# A nanobody against a cyanobacterial phosphopantetheine-binding protein

The starting design was a 125-residue nanobody that set all three of its CDR loops against a largely helical, acidic face of the target, a phosphopantetheine-binding protein from Cyanophyceae.

Target sequence: MSDTNQAKLFEILATVAETDVGKVSSEIDLTALGLSSIDVTEVMFEIEEEFLVEFPDQEDITKRFDGLKTVNDLLTIVNTLIAEKEGG

Starting nanobody: EVQLVESGGGLVQPGGSLRLSCAASGFISRYALTAWFRQAPGKEREGVSGIVARFDATYYADSVKGRFTISSDNAKNTVYLQMNSLRPEDTAVYYCARIDRPTRYEYDPSEYDYWGKGTLVTVSS

The two are predicted to dock like this:
Amino acid sequence: MSDTNQAKLFEILATVAETDVGKVSSEIDLTALGLSSIDVTEVMFEIEEEFLVEFPDQEDITKRFDGLKTVNDLLTIVNTLIAEKEGG
Amino acid sequence: EVQLVESGGGLVQPGGSLRLSCAASGFISRYALTAWFRQAPGKEREGVSGIVARFDATYYADSVKGRFTISSDNAKNTVYLQMNSLRPEDTAVYYCARIDRPTRYEYDPSEYDYWGKGTLVTVSS
């Protein structure tokens, strides 16, 4: 399940960044994919559509998740939001 | 329905400042991108700055970086453009525009669904 979620996330990232999915890895910075802060909001929008979750506001992201810099940061947030939706 | 109303335009001397406002009414998406465009006489409409207010994600055209600041008051559904150190080449009609999702093509006016009627800024001695 989490491998499938990672694969979907990587495809969203590659699509928004207009690059090959093979260039996406959990360790790299979102900016290394060429994603501006506006582009990251597009990624977040697509994630909400794909996984039927809602990101918290920017202030709450900082409080709950130590920020959002790398692909792994994003994956961690997304997995947390999915678990909260499915587990209650 | 979405309506955008610009205000704050006027006549100012070079080096002066103006603050433009874009007040929105109607439905506002969590991901709404609100942007300022400007059009000088005889020129194409060009992107100036934009914001996804919920996430404080912003951008600026190179020609205005360091002089203009975009901000929002989410309680009032209003976006502001603070324009400092104005130059004659900043003279234009300034338009507020909105799309209810972010886009990588934020400088392309054809991406935006909603437009205000514009406010004139004249920078002249």
């Amino acid at each position: 399940m989490s491998d499938t979620n990672q694969a979907k996330l990587f495809e969203i990232l590659a699509t928004v960044a207009e690059t090959d999915v093979g260039k996406v890895s959990s360790e790299i910075d979102l900016t290394a994919l060429g994603l501006s802060s506006i582009d990251v909001t597009e990624v977040m929008f697509e994630i909400e559509e794909e996984f039927l979750v809602e990101f918290p506001d920017q202030e709450d992201i900082t409080k709950r998740f130590d920020g959002l810099k790398t692909v792994n940061d994003l994956l961690t947030i997304v997995n947390t939001l999915i678990a909260e939706k499915e587990g209650g | 329905e979405v309506q955008l109303v610009e205000s704050g335009g006027g006549l100012v001397q070079p080096g002066g400042s103006l603050r433009l406002s874009c007040a929105a009414s109607g439905f506002i998406s969590r991901y709404a991108l609100t942007a300022w465009f400007r059009q000088a006489p005889g020129k194409e409409r060009e992107g100036v700055s934009g914001i996804v207010a919920r996430f404080d994600a912003t951008y600026y055209a190179d020609s205005v970086k360091g002089r203009f600041t975009i901000s929002s008051d989410n309680a009032k559904n209003t976006v502001y453009l603070q324009m400092n150190s104005l130059r004659p080449e900043d003279t234009a009609v300034y338009y507020c525009a909105r799309i209810d999702r972010p886009t990588r093509y934020e400088y392309d006016p054809s991406e935006y669904d909603y437009w205000g009627k514009g406010t004139l800024v004249t920078v002249s001695s």

Residues are numbered sequentially along each chain, without an antibody numbering scheme. The binder's loops converged on the target helix carrying I38, T41, M44 and F45, while binder arginines reached surrounding acidic residues. All structures and binding changes here were computed by a structure prediction model rather than measured. Each round mutated the best design so far, called the template.

## CDR1 and the target helix

Round 1 made Y31I in CDR1, where the tyrosine had rested against target T41, M44, F45 and E48 and hydrogen-bonded to E48. The sequence containing Y31I was predicted to bind more loosely. Isoleucine reached only F45, and binder R30 lost its bonds to target E48 and F55. A short, branched side chain probably could not replace a ring that both covered the helix and offered a hydroxyl.

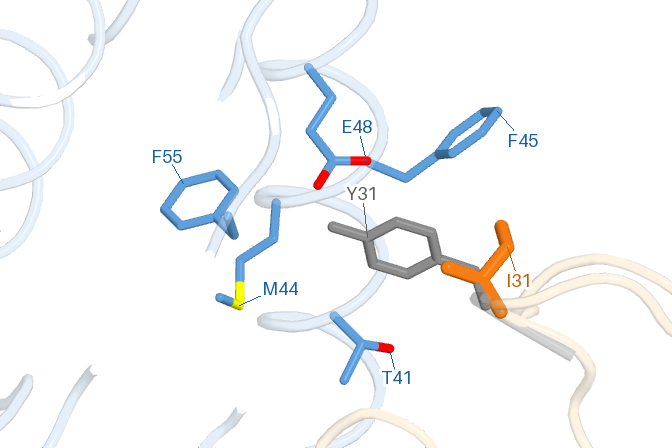
Y31I beside target T41, M44, F45, E48 and F55, with the old side chain gray, the new one orange and target residues blue. These views use one predicted model apiece and draw its polar contacts as dashes; some don't hold up in repeat predictions, and the text doesn't count them.

Round 2 tried R30L. The arginine had formed a salt bridge with target E48, leaned on E54 and hydrogen-bonded to the backbone of target F55. Following R30L, predicted binding was essentially unaltered. Leucine only grazed E54, so the arginine's polar bonds seemed dispensable, perhaps because water competes well for exposed charges.

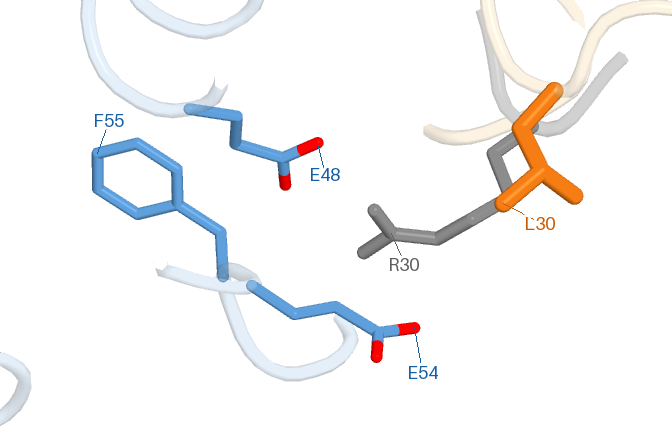
R30L with target E48, E54 and F55.

## CDR2 and CDR3 along the helix

Round 3 introduced T58S at a CDR2 residue that had only brushed target S37 and I38. With T58S, the binder appeared in the model to bind just as tightly. Serine made a backbone hydrogen bond to S37, while binder R101 lost hold of target F45 and E46. The threonine's methyl group evidently mattered little.

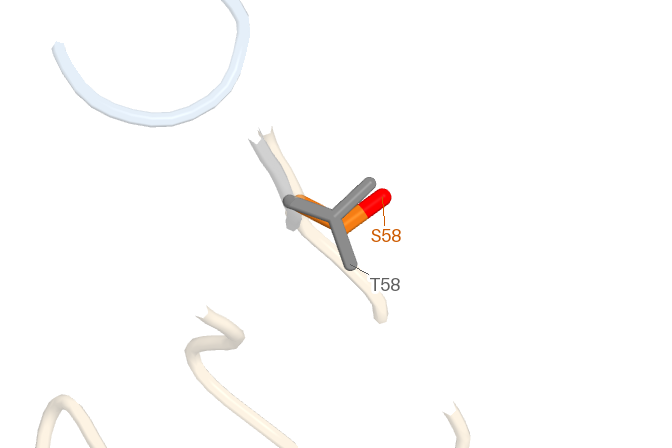
T58S, with no target residue close enough to be drawn.

Round 4 made A57N, replacing an alanine tucked against target S37 and I38. The sequence containing A57N was predicted to bind more loosely. Asparagine hydrogen-bonded to T41 and the S37 backbone but lost I38, and binder R101 lost its salt bridge to target E46. The new bonds may not have repaid the cost of stripping water from an amide in this snug spot.

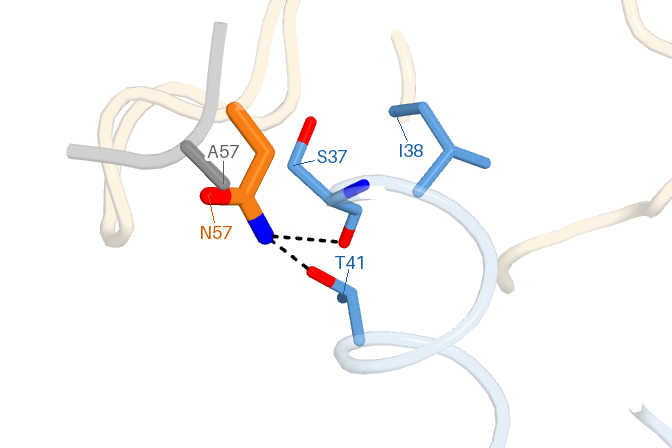
A57N with target S37, I38 and T41.

Round 5 combined V52W+P102D. Binder V52 had touched target T41, and P102 in CDR3 had lain across T41, E42 and F45. Following V52W+P102D, predicted binding was greatly reduced. No reliable pose emerged. Tryptophan may have crowded the helix, or aspartate may have been repelled by nearby target glutamates, but the pair could not be separated.

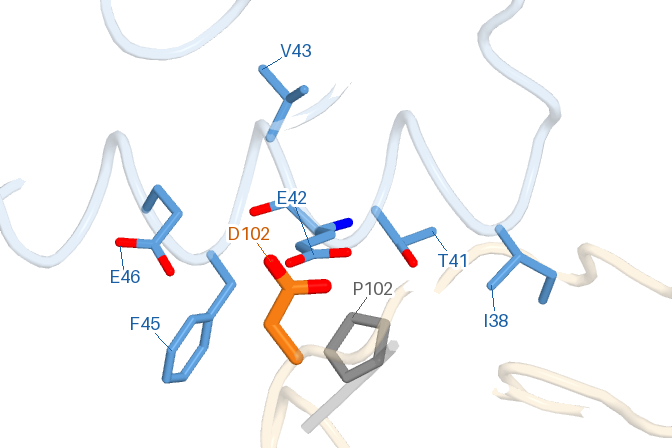
P102D laid onto the earlier design's pose, with target I38, T41, E42, V43, F45 and E46.

Round 6 tried P102K+T103Y, changing the same proline and a threonine that had skimmed target I38 and E42. With P102K+T103Y, the modelled binder appeared to bind just as tightly. Lysine formed salt bridges with target E46 and E49, and tyrosine covered I38 and F45 and hydrogen-bonded to T41. Binder Y31, however, slipped off target T41 and M44, so gains and losses may have cancelled.

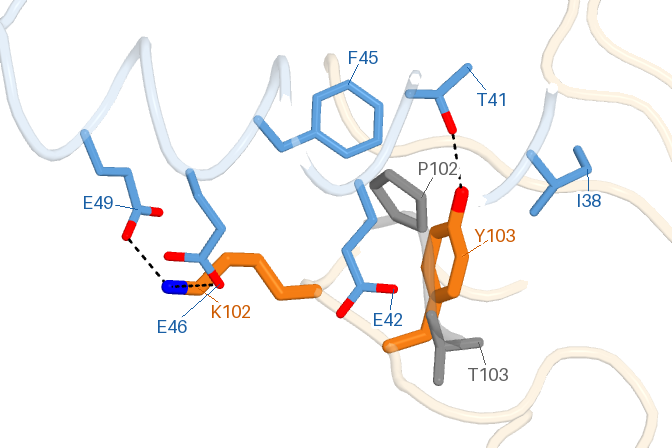
P102K+T103Y with target I38, T41, E42, F45, E46 and E49, the old binder laid onto the new pose.

Round 7 made V52L alone, at the valine that met target T41. The sequence containing V52L was predicted to bind more loosely. Leucine reached I38 as well as T41, but binder Y31 lost its contact with T41. Together with round 5, this suggested little spare room, with a larger side chain displacing its neighbors.

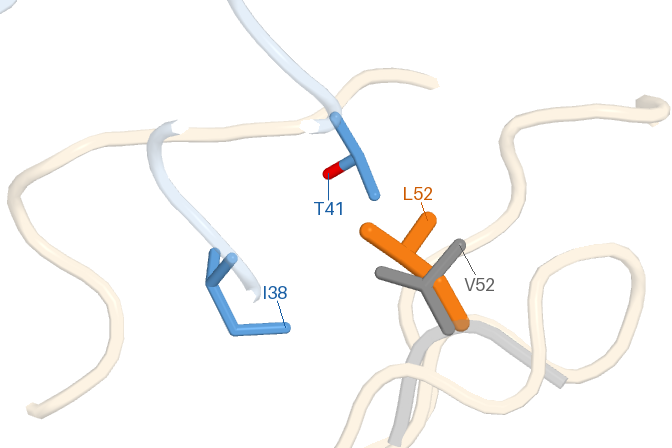
V52L with target I38 and T41.

Round 8 introduced L33D at a CDR1 leucine that had only just reached target I38. Following L33D, predicted binding was sharply reduced. The model could not place the binder with confidence, so contacts offered no explanation. A carboxylate may have been unwelcome beside nonpolar I38 on an acidic target, or the leucine may have supported the binder's own loops.

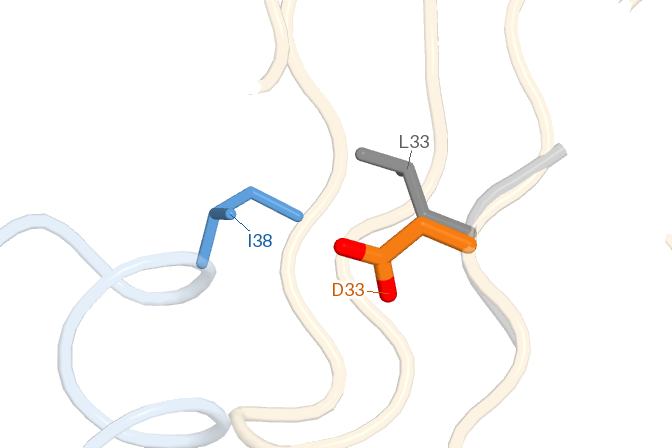
L33D laid onto the earlier design's pose, with target I38.

Round 9 tried T103N, returning to the threonine in light contact with target I38 and E42. With T103N, the binder was predicted to bind just as tightly. Asparagine brushed the same residues, as might be expected when one small polar side chain replaces another.

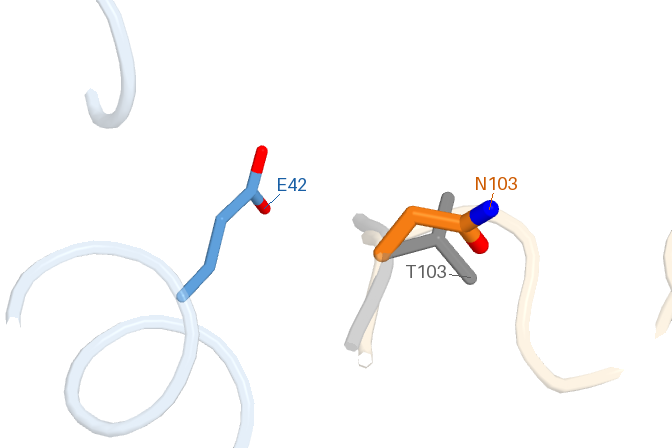
T103N with target E42.

## The I38 patch and the acidic rim

Round 10 combined Y59N+R104S. Binder Y59 had rested on target I38. R104 had lain along target V16, E18 and D39, forming a salt bridge with D39 and hydrogen bonds to the V16 backbone and, through its own backbone, to E42. The sequence containing Y59N+R104S was predicted to bind with about unchanged tightness. Asparagine still touched I38, while serine bonded only to E42. The arginine's elaborate network thus seemed to contribute less than its appearance suggested.

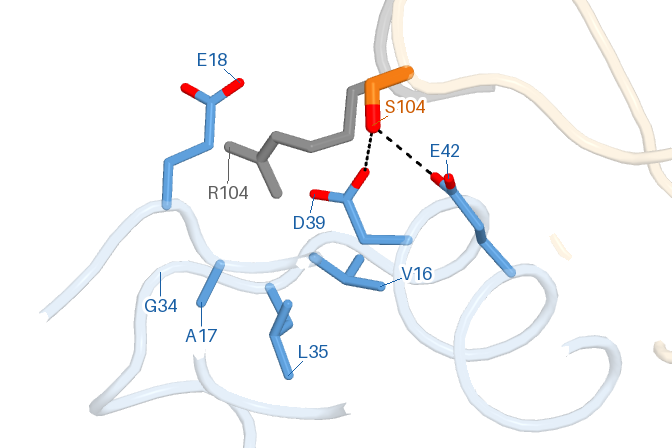
R104S with target V16, A17, E18, G34, L35, D39 and E42.

Round 11 made F55V in the binder's CDR2, where the ring had pressed on target T41 and M44. Following F55V, predicted binding was reduced. Valine scarcely reached T41 and missed M44, and binder R54 lost its salt bridge to target D57. Valine was probably too small to cover this surface.

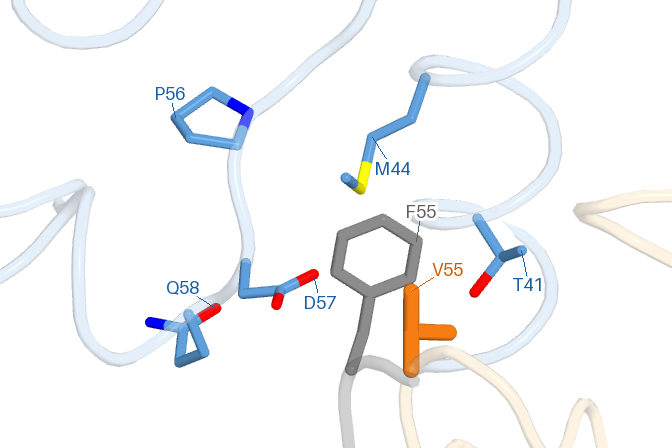
Binder F55V with target T41, M44, P56, D57 and Q58.

Round 12 tried A57N+R104F, changing the alanine against target S37 and I38 and the arginine bridging to D39. With A57N+R104F, the modelled binder appeared to bind less tightly. Asparagine again traded I38 for hydrogen bonds, while phenylalanine lay against target V16 and E42. A57N had lowered predicted binding by itself, so R104F need not have been responsible.

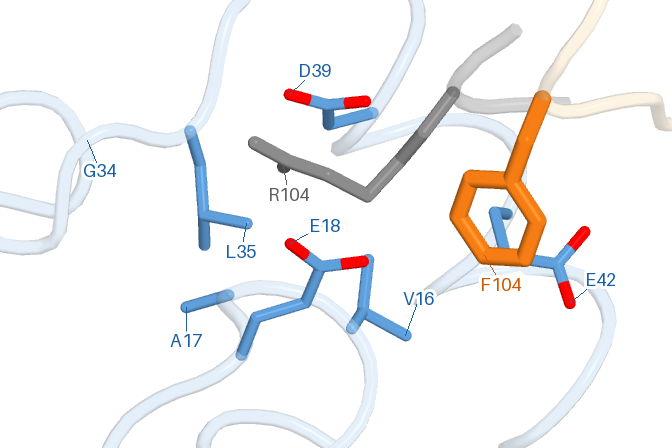
R104F with target V16, A17, E18, G34, L35, D39 and E42.

Round 13 combined Y59W+E106Y. Binder Y59 had touched target I38, whereas E106 in CDR3 had no lasting target contact. The sequence containing Y59W+E106Y was predicted to bind more tightly, and it became the template. Both new rings settled against I38. Binder F55 also reached target F55, and binder R54 gained a backbone hydrogen bond with target Q58. Better burial of I38 and removal of a negative charge were both plausible reasons, though neither mutation was tested alone.

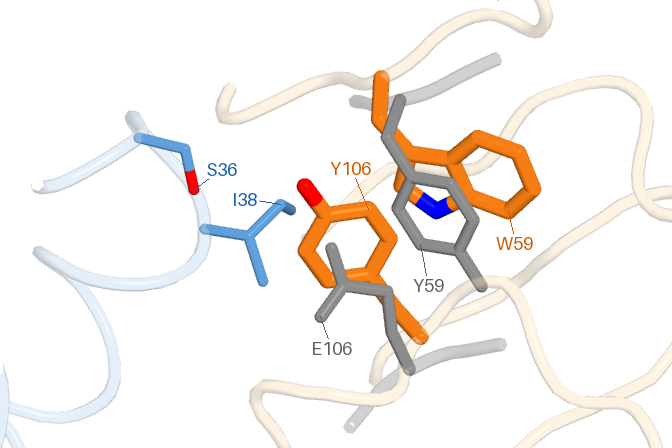
Y59W+E106Y with target S36 and I38.

## CDR2 and the target's F55–Q58 stretch

Round 14 made R54K on this template. The arginine had lain against target D57 in a salt bridge, with its backbone bonded to that of Q58. Following R54K, predicted binding was essentially unaltered. Lysine kept the D57 contact and the backbone bond but formed no salt bridge, suggesting that the charge pair added little.

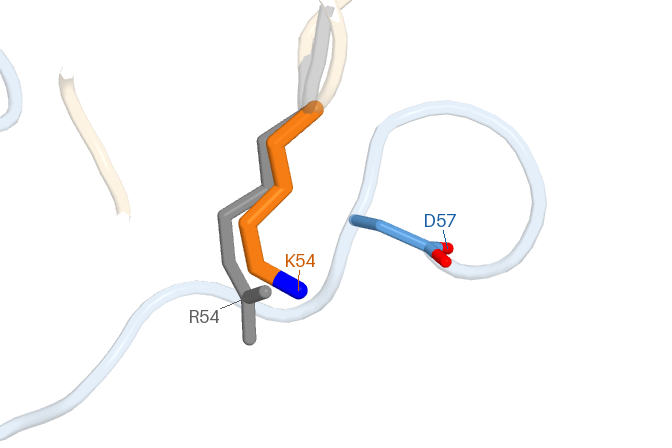
R54K with target D57.

Round 15 tried F55M at the binder ring that now touched target T41, M44 and F55. With F55M, the binder was predicted to bind less tightly. Methionine kept T41 and M44 but missed target F55, and binder R54 came away from target D57 and Q58. As with valine, a nonpolar side chain was not enough, so the ring's broad, rigid shape probably mattered.

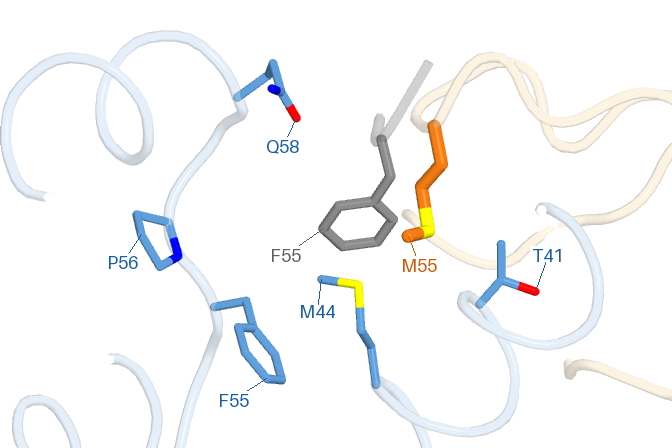
Binder F55M with target T41, M44, F55, P56 and Q58.

Round 16 combined F55I+T103F, replacing that same ring and the threonine that skimmed target I38 and E42. The sequence containing F55I+T103F was predicted to bind far more loosely. Isoleucine touched only T41. The new phenylalanine spread over target I38, T41, E42 and F45, while binder Y31 lost its packing on T41, M44 and E48. Both aromatic contacts with M44 were therefore gone, a possible reason for the large drop, although each mutation's share was unknown.

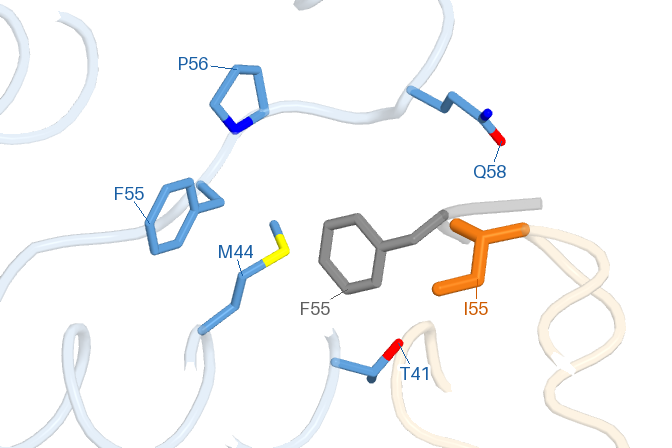
Binder F55I with target T41, M44, F55, P56 and Q58.

## The edges of the interface

Round 17 introduced S29Y at a CDR1 serine with no persistent target contact. Following S29Y, predicted binding was enhanced, and the variant became the template. Tyrosine made no stable contact either. Elsewhere, binder R101 regained target F45 and binder Y105 hydrogen-bonded to target E18, while the contacts with target Q58 lapsed. An indirect effect on loop shape was possible, but the contacts did not establish a cause.

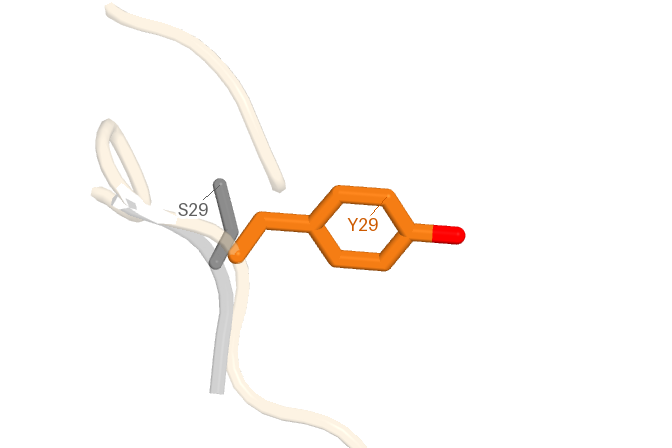
S29Y, with no target residue close enough to be drawn.

Round 18 made R54N, removing the arginine that still paired with target D57. With R54N, the modelled binder appeared to bind just as tightly, and the template was retained. Asparagine made a backbone hydrogen bond with target Q58, and binder R30 picked up a salt bridge to D57. As with lysine, position 54 seemed not to need its own salt bridge.

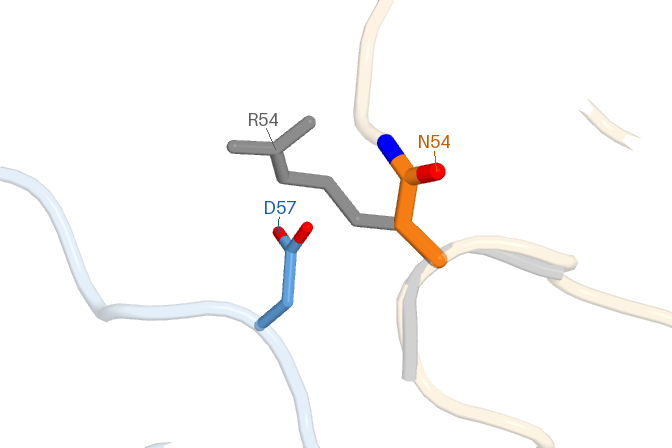
R54N with target D57.

Round 19 combined R54N+I99V, changing that arginine beside target D57 and a CDR3 isoleucine with no regular target contact. The sequence containing R54N+I99V was predicted to bind more tightly, and both mutations were kept. N54 again bonded to the target's Q58 backbone, V99 stayed clear of the target, and binder R104 regained its packing against target D39. Since R54N alone had been neutral, I99V appeared to make the difference, at least alongside N54. It may have let CDR3 settle differently, though the contacts could not show this.

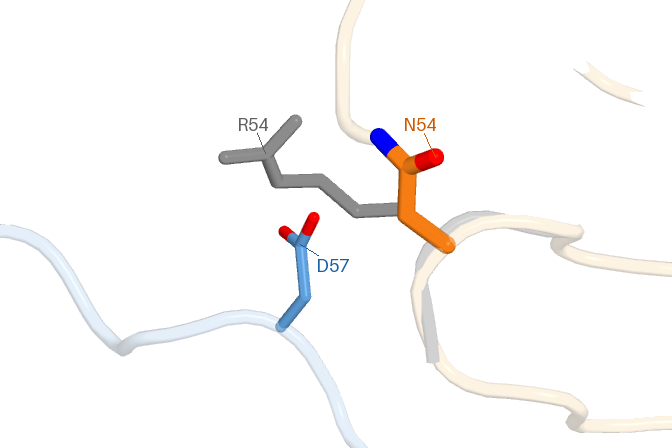
R54N with target D57.

## What this target wants from a binder

The best design carried S29Y+R54N+Y59W+I99V+E106Y. It had a confidently modelled interface and was predicted to bind far more tightly than the starting nanobody.

Final nanobody: EVQLVESGGGLVQPGGSLRLSCAASGFIYRYALTAWFRQAPGKEREGVSGIVANFDATWYADSVKGRFTISSDNAKNTVYLQMNSLRPEDTAVYYCARVDRPTRYYYDPSEYDYWGKGTLVTVSS

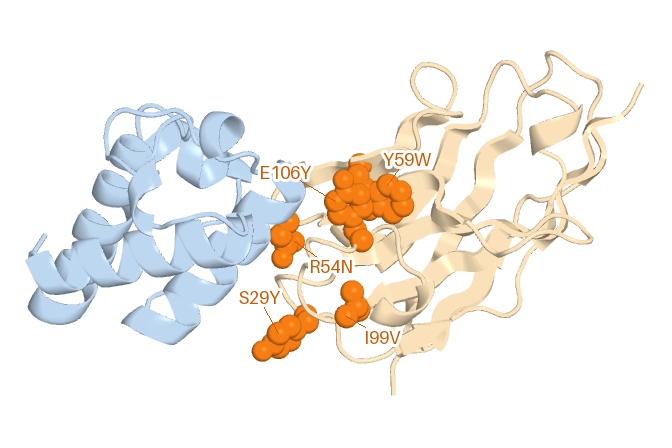
The whole final complex, with the target pale blue, the binder pale orange and side chains that differ from the start shown as orange spheres.

The predictions favored aromatic cover for the target's central helix. Binder Y31 lay across target T41, M44, F45 and E48, and binder F55 covered T41 and M44, with every nonaromatic replacement tried at either position lowering predicted binding. Around target I38, the model favored W59 and Y106 as a pair. Among these rings it preferred compact nonpolar side chains, valine at binder position 52 and alanine at 57.

Salt bridges at the rim seemed more negotiable. Binder R30, R54 and R104 could each be replaced in at least one variant with little predicted change. Residues away from direct contact also deserved attention, since the model favored Y29 and, alongside N54, V99.

The predictions argued against removing the rings at binder positions 31 and 55, enlarging 52, or placing asparagine at 57. They also warned against adding acidic residues near this acidic face, clearly at binder position 33 and more tentatively at 102. Additional hydrogen bonds or contacts did not by themselves improve predicted binding, particularly when they came at the expense of existing packing on the helix.